The target is D,D-heptose 1,7-bisphosphate phosphatase from the Parcubacteria group.

Target sequence: MADKALFLDRDGIICKPLPRGEYLVRWDQFAFQDGIRDLAEFAKRKGYRVIVATNQSQVARGLLSRGNLADIHDKMSQGLPGLLDGVYYCPHADEDDCECRKPKPGLLARAASDLGIDLTQSFFVGDSFKDVNAGTAAGCITIFLHNEYNREEFEKCRPHYVVRNLGEVKKILF

Starting minibinder sequence: MEKYRFSFEGYEIEYLNPRSLEEVVEIMMKMQIEAEEKYGLPGKLLTKEEIREILKKQRKKNQ

Predicted starting complex, target first:
Amino acid sequence: MADKALFLDRDGIICKPLPRGEYLVRWDQFAFQDGIRDLAEFAKRKGYRVIVATNQSQVARGLLSRGNLADIHDKMSQGLPGLLDGVYYCPHADEDDCECRKPKPGLLARAASDLGIDLTQSFFVGDSFKDVNAGTAAGCITIFLHNEYNREEFEKCRPHYVVRNLGEVKKILF
Amino acid sequence: MEKYRFSFEGYEIEYLNPRSLEEVVEIMMKMQIEAEEKYGLPGKLLTKEEIREILKKQRKKNQ
């Protein structure tokens, strides 16, 4: 049988979002989102692969090297020991016309091919319309984390579920 | 922490805590077959044993 996955955006889901217009380029800007460890532990116990799928256009913009991003992701993974099964990221900007940048489904499709994931039994949690639309295009069940800062993002998409915190995601998985 | 890092067709990929080394071997076999089918790449495809040796070296380097 194919595996099922909980796909998570990084920014706003694994970690707290930065102020608008700021890029995460240093570890000291990284703060784990409330409830992320508990959610990841729950998902693993329920048999989900837990996979990060994230756009990182600061790489294309020359603001962050691939090596420095790898260091950030090493520390992220160490803070969630044994809980992440994969990290997929798109290093491109819009003008690169790649296949991986959300809202295109490429990151999710690649993970599914690599790890034998049934996307129709899988979830994608994000805080942007790009996450919801990538998940929809890939055939995932979509969950939008709604907060006081992302109303415009919410208005641009039709998620299957809306939650106000990561603890509510646990009620949806199954 | 066991980690395998790749750049493939514009994707940046990390496999973390794989169920076995063979899971990663199979993923890399699939990747090279996909690349050969898509681009008709010259040269020899790596065998599973050659991939396994590459991954063992990568594992040591990360520890």

All structures and binding outcomes described here are computational predictions, not measurements.

The first candidate, M31H, outperforms the starting design in silico. In the binder's first helix, Met31 only grazes target Arg110 and Asp114, whereas histidine rests against Asp114 and hydrogen-bonds to it. A polar ring probably suits this carboxylate better than a thioether does. This candidate becomes the parent sequence.

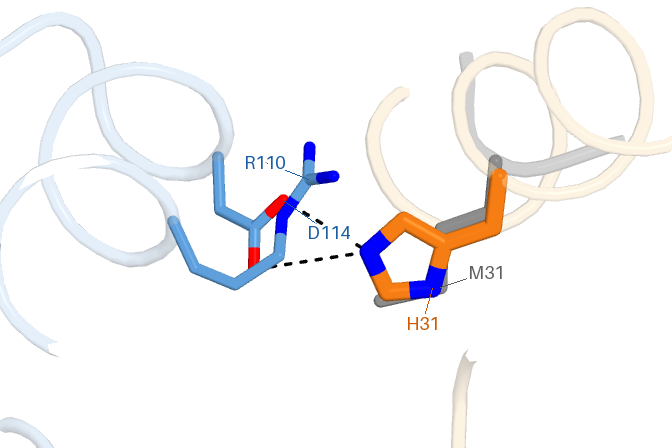
M31H is shown with the old side chain in gray, the new one in orange, and target Arg110 and Asp114 in blue. Each close-up shows one of several predicted models, with close polar atoms joined by dashes; some don't hold up in repeat predictions, and the text doesn't count them.

With K61E, in the second helix, the modelled interaction is essentially unchanged. Neither lysine nor glutamate makes lasting contact with the target, which may explain why the charge reversal is tolerated. The parent sequence keeps Lys61.

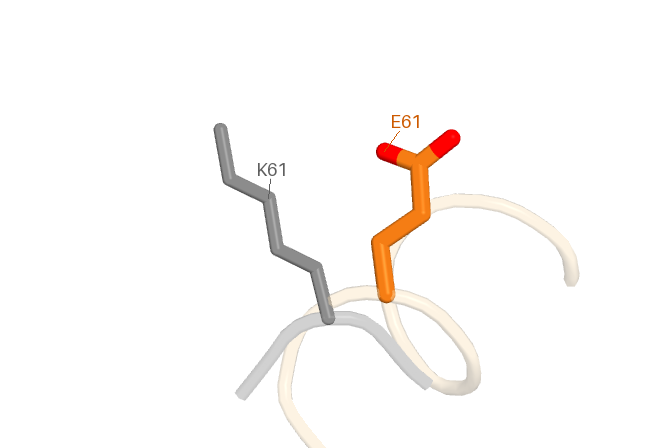
K61E is shown with no target residue close enough to draw.

R19E is expected to give a weaker binder. From a binder loop, Arg19 forms a salt bridge with target Asp3 and lies against target Arg49, despite their like charges. Glutamate engages neither steadily, although its charge could in principle complement Arg49.

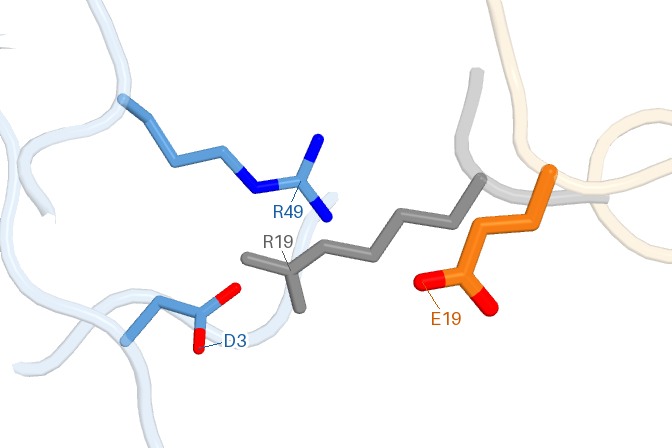
R19E is shown with target Asp3 and Arg49.

The R19Q candidate underperforms the parent sequence in silico. Glutamine is polar but neutral, and it loses the contacts with target Asp3 and Arg49. Any relief of repulsion between the arginines seems insufficient to repay that loss.

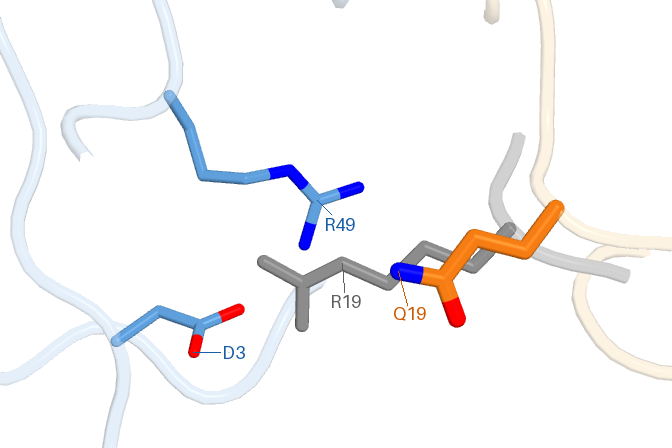
R19Q appears beside target Asp3 and Arg49.

With R19L, the modelled interaction gets much weaker. Leucine cannot replace the salt bridge to target Asp3, and a hydrophobic group probably suits these charged surroundings poorly. No reliable bound arrangement emerges, so its new contacts are unknown.

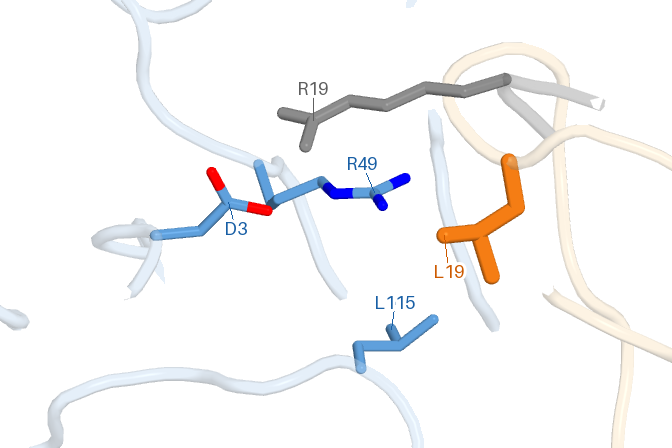
R19L is overlaid on the parent's pose, with target Asp3, Arg49 and Leu115.

Y11F, in the binder's second strand, performs on a par with the parent sequence in silico. Phenylalanine sits against target Cys100, Gly106, Leu107 and Arg110 just as tyrosine does, suggesting that the ring matters more than its hydroxyl. The replacement is not carried forward.

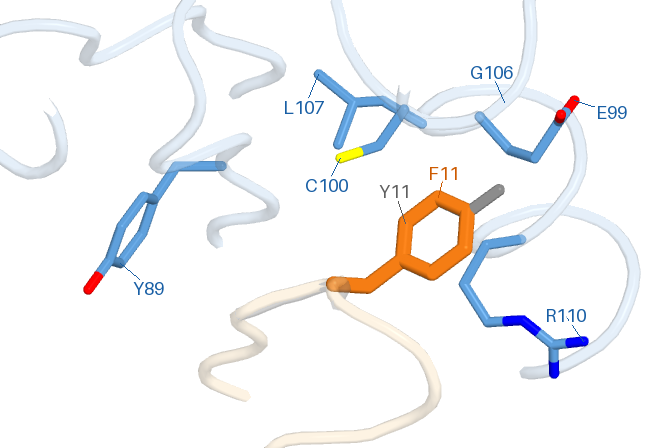
Y11F is shown among target Tyr89, Glu99, Cys100, Gly106, Leu107 and Arg110.

The R19G candidate is expected to be a much weaker binder, and its position on the target is uncertain. Glycine has no side chain to reach target Asp3 or Arg49, and it may also make the loop more flexible.

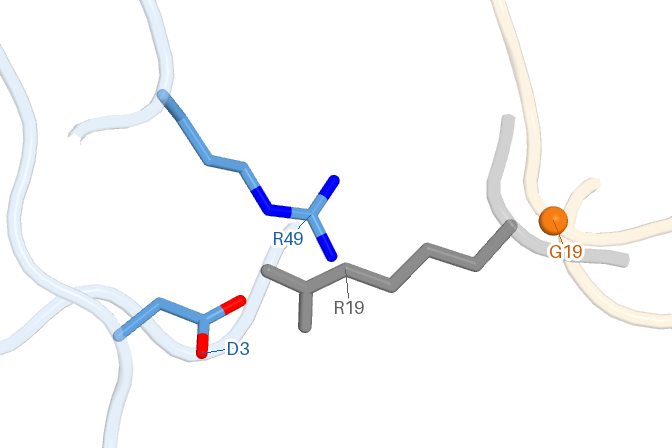
R19G is drawn with target Asp3 and Arg49.

E34K, in the first helix, underperforms by a wide margin in silico. Binder Glu34 forms a salt bridge with target Arg110, so lysine plausibly turns attraction into repulsion. The complex is too uncertain to show where the lysine goes.

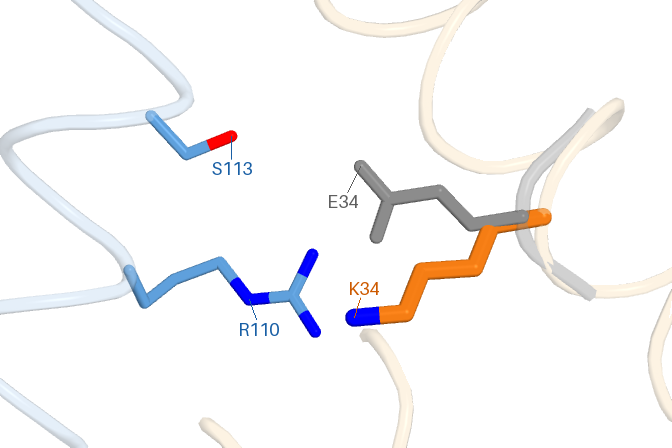
E34K is shown with target Arg110 and Ser113.

The modelled interaction gets weaker with E14A. This second-strand replacement removes a negative charge near target Asp74 and keeps the backbone hydrogen bond to target Val87. Elsewhere, binder Tyr11 gains a hydrogen bond to the backbone of target Gly106, and binder Glu12 trades packing against target Pro91 for Arg66. These contacts do not readily explain the result; alanine's low preference for strands may contribute.

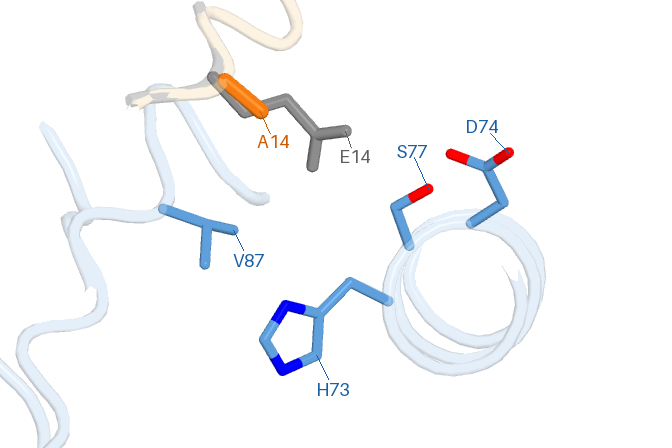
E14A appears with target His73, Asp74, Ser77 and Val87.

Y11P is expected to weaken binding greatly, and the candidate cannot be placed reliably. Proline removes the aromatic ring that covers the target patch around Leu107. It also restricts the backbone and lacks an amide hydrogen, so it may distort the strand.

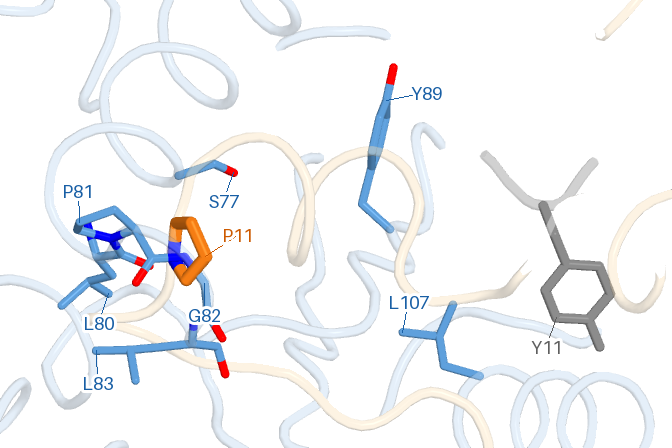
Y11P is overlaid on the parent's pose, with target residues including Ser77, Tyr89 and Leu107.

The Y11E candidate heavily underperforms in silico, with no dependable binding geometry. A flexible, charged glutamate is probably a poor substitute for a broad ring against target Cys100, Gly106 and Leu107, even with Arg110 nearby.

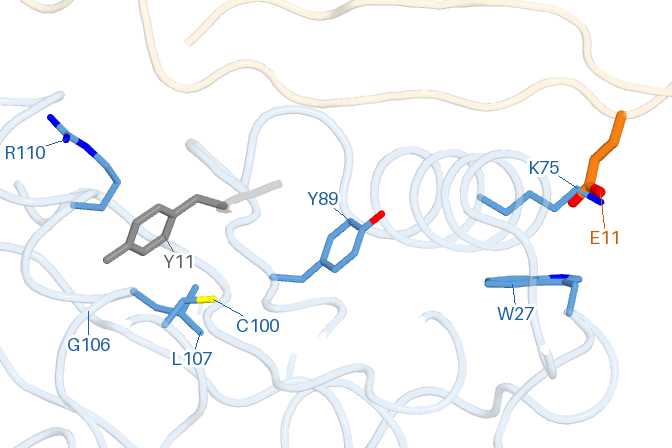
Y11E is overlaid on the parent's pose, with target residues including Cys100, Gly106, Leu107 and Arg110.

With L16V, in the second strand, the modelled interaction gets stronger. Leucine lies against target Leu84 and Asp85; valine meets Ser77 instead and preserves the backbone hydrogen bond to Asp85. Binder Met1 also gains contact with target Gln78. Valine's beta-branched shape favors strands and may steady this pairing. L16V joins M31H in the parent sequence.

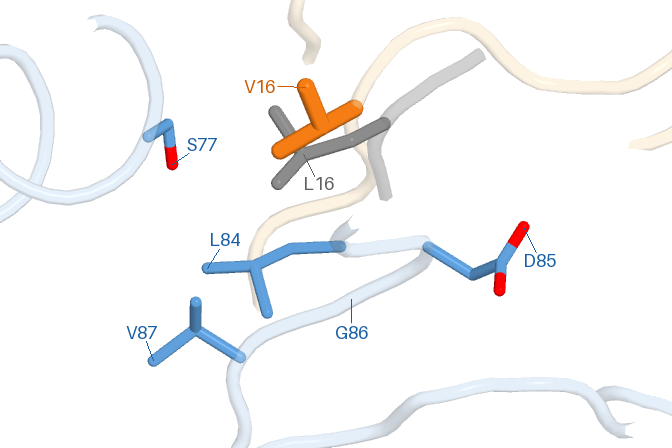
L16V is shown with target Ser77, Leu84, Asp85, Gly86 and Val87.

Y11E, now made in this updated parent sequence, again underperforms severely in silico. Glutamate forms a salt bridge with target Arg110, but the ring's packing is gone and the binder sits differently. The charge pair apparently cannot make up for the aromatic surface.

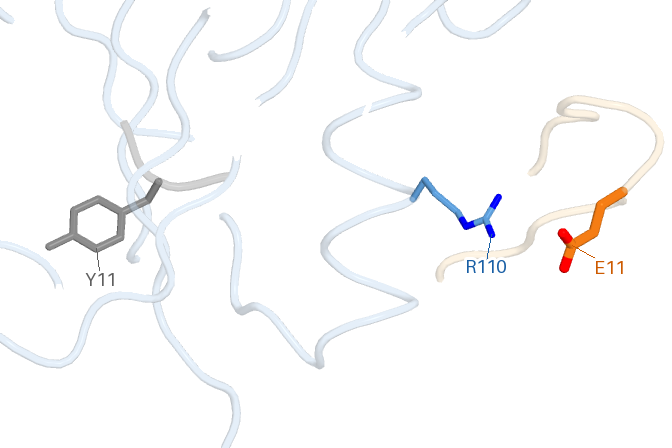
Y11E is shown with target Arg110, with the parent binder overlaid on the new pose.

R5K, in the first strand, is expected to make a far weaker binder. Like arginine, lysine touches target Ala70 and forms a salt bridge with Asp74. Binder Lys3 gains a hydrogen bond to the backbone of target His73, while binder Val16 loses contact with target Ser77. These small shifts do not explain so large a decline, though arginine's broader hydrogen-bonding group may matter.

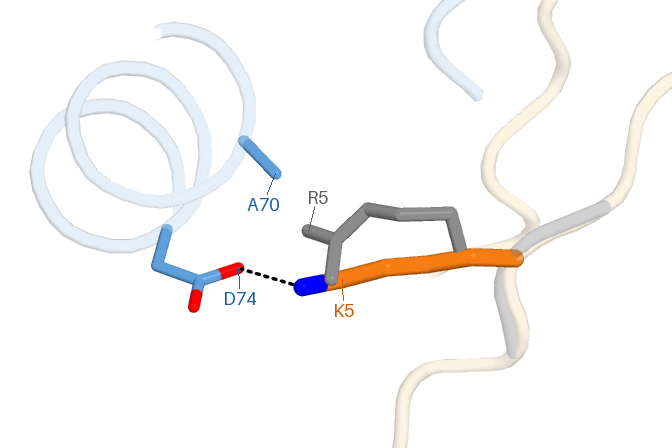
R5K appears beside target Ala70 and Asp74.

The modelled interaction becomes much weaker with N17A, and the binder's placement is unresolved. This loop asparagine only brushes target Gly82 in the parent sequence, which hardly accounts for the effect. It hydrogen-bonds to the backbone of target Leu84 in the starting design, and may help shape the loop leading to binder Arg19.

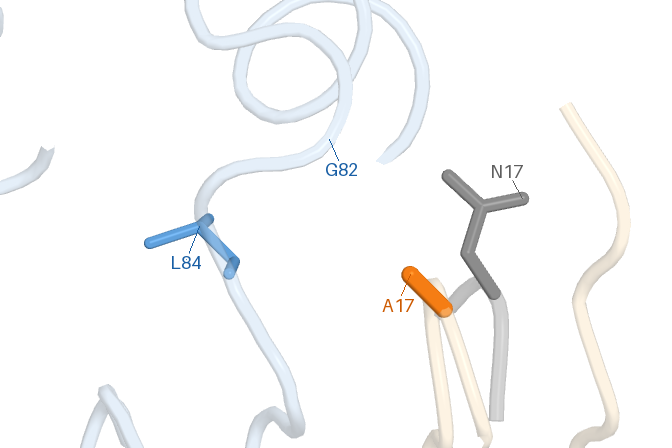
N17A is drawn with target Gly82 and Leu84.

E12D, in the second strand, falls far behind the parent sequence in silico. Aspartate keeps the salt bridge to target Arg66 and the backbone pairing and packing with Tyr89, even adding a hydrogen bond to Tyr89, but no longer reaches Pro91. Binder Tyr15 gains packing against target Asp114, while binder Val16 leaves target Ser77. Shorter reach and poorer strand preference may outweigh the added contacts.

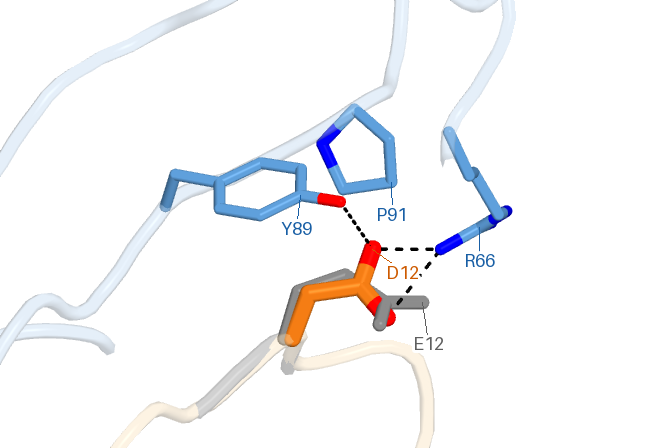
E12D is shown with target Arg66, Tyr89 and Pro91.

R19E, repeated with Val16 present, weakens the modelled interaction once more. Contacts with target Asp3 and Arg49 disappear, as does the one between binder Val16 and target Ser77. A new hydrogen bond from binder Arg5 to the backbone of target Ala70 does not appear to compensate.

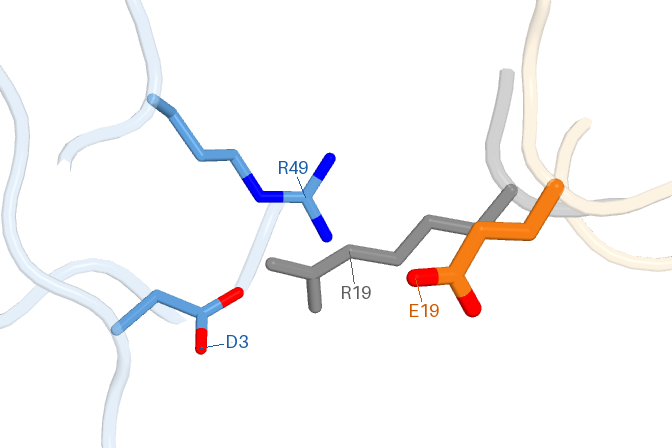
R19E is drawn alongside target Asp3 and Arg49.

The Y15I candidate is expected to be a stronger binder than the parent sequence. In the second strand, Tyr15 hydrogen-bonds to target Tyr88 and Asp114 and rests against Tyr88 and Leu115. Isoleucine retains only the packing with Tyr88, while binder Val16 shifts from target Ser77 to Asp85. The contacts alone do not explain the gain, but another beta-branched residue may stabilize the strand. The replacement is kept.

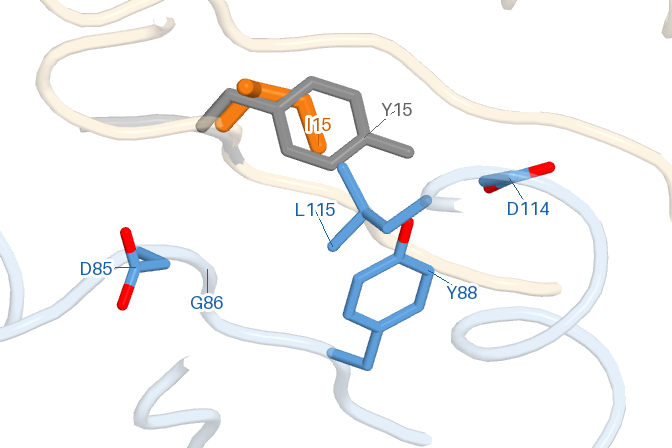
Y15I is shown with target Asp85, Gly86, Tyr88, Asp114 and Leu115.

The best design overall is M31H+L16V+Y15I, which far outperforms the starting design in silico and has a confidently predicted interface.

Final sequence: MEKYRFSFEGYEIEIVNPRSLEEVVEIMMKHQIEAEEKYGLPGKLLTKEEIREILKKQRKKNQ

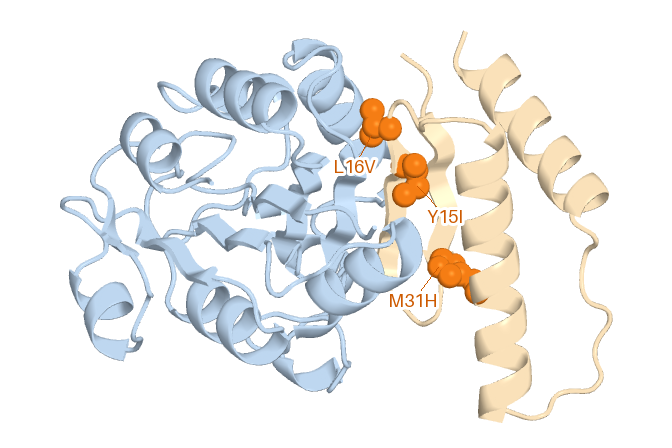
The final complex is shown with the target in pale blue, the binder in pale orange, and the side chains of M31H+L16V+Y15I as orange spheres.

The predictions favor a binder strand whose positions 12, 14 and 16 pair with the backbone of target Tyr89, Val87 and Asp85. Along that strand, they favor an aromatic ring at 11 for the patch around target Leu107, glutamate at 12 and 14, and beta-branched isoleucine and valine at 15 and 16. Around it, the preferred partners are charged or polar: binder Arg5 for target Asp74, binder Arg19 for target Asp3, binder His31 for target Asp114, and binder Glu34 for target Arg110, with Asn17 retained in the binder's loop.

The predictions disfavor proline or glutamate at binder position 11, alanine at 14 or 17, loss of arginine at 19, and charge reversal at 34. Even lysine at 5 and aspartate at 12, which preserve their salt bridges, are expected to weaken binding greatly, so side-chain length and shape appear to matter alongside charge.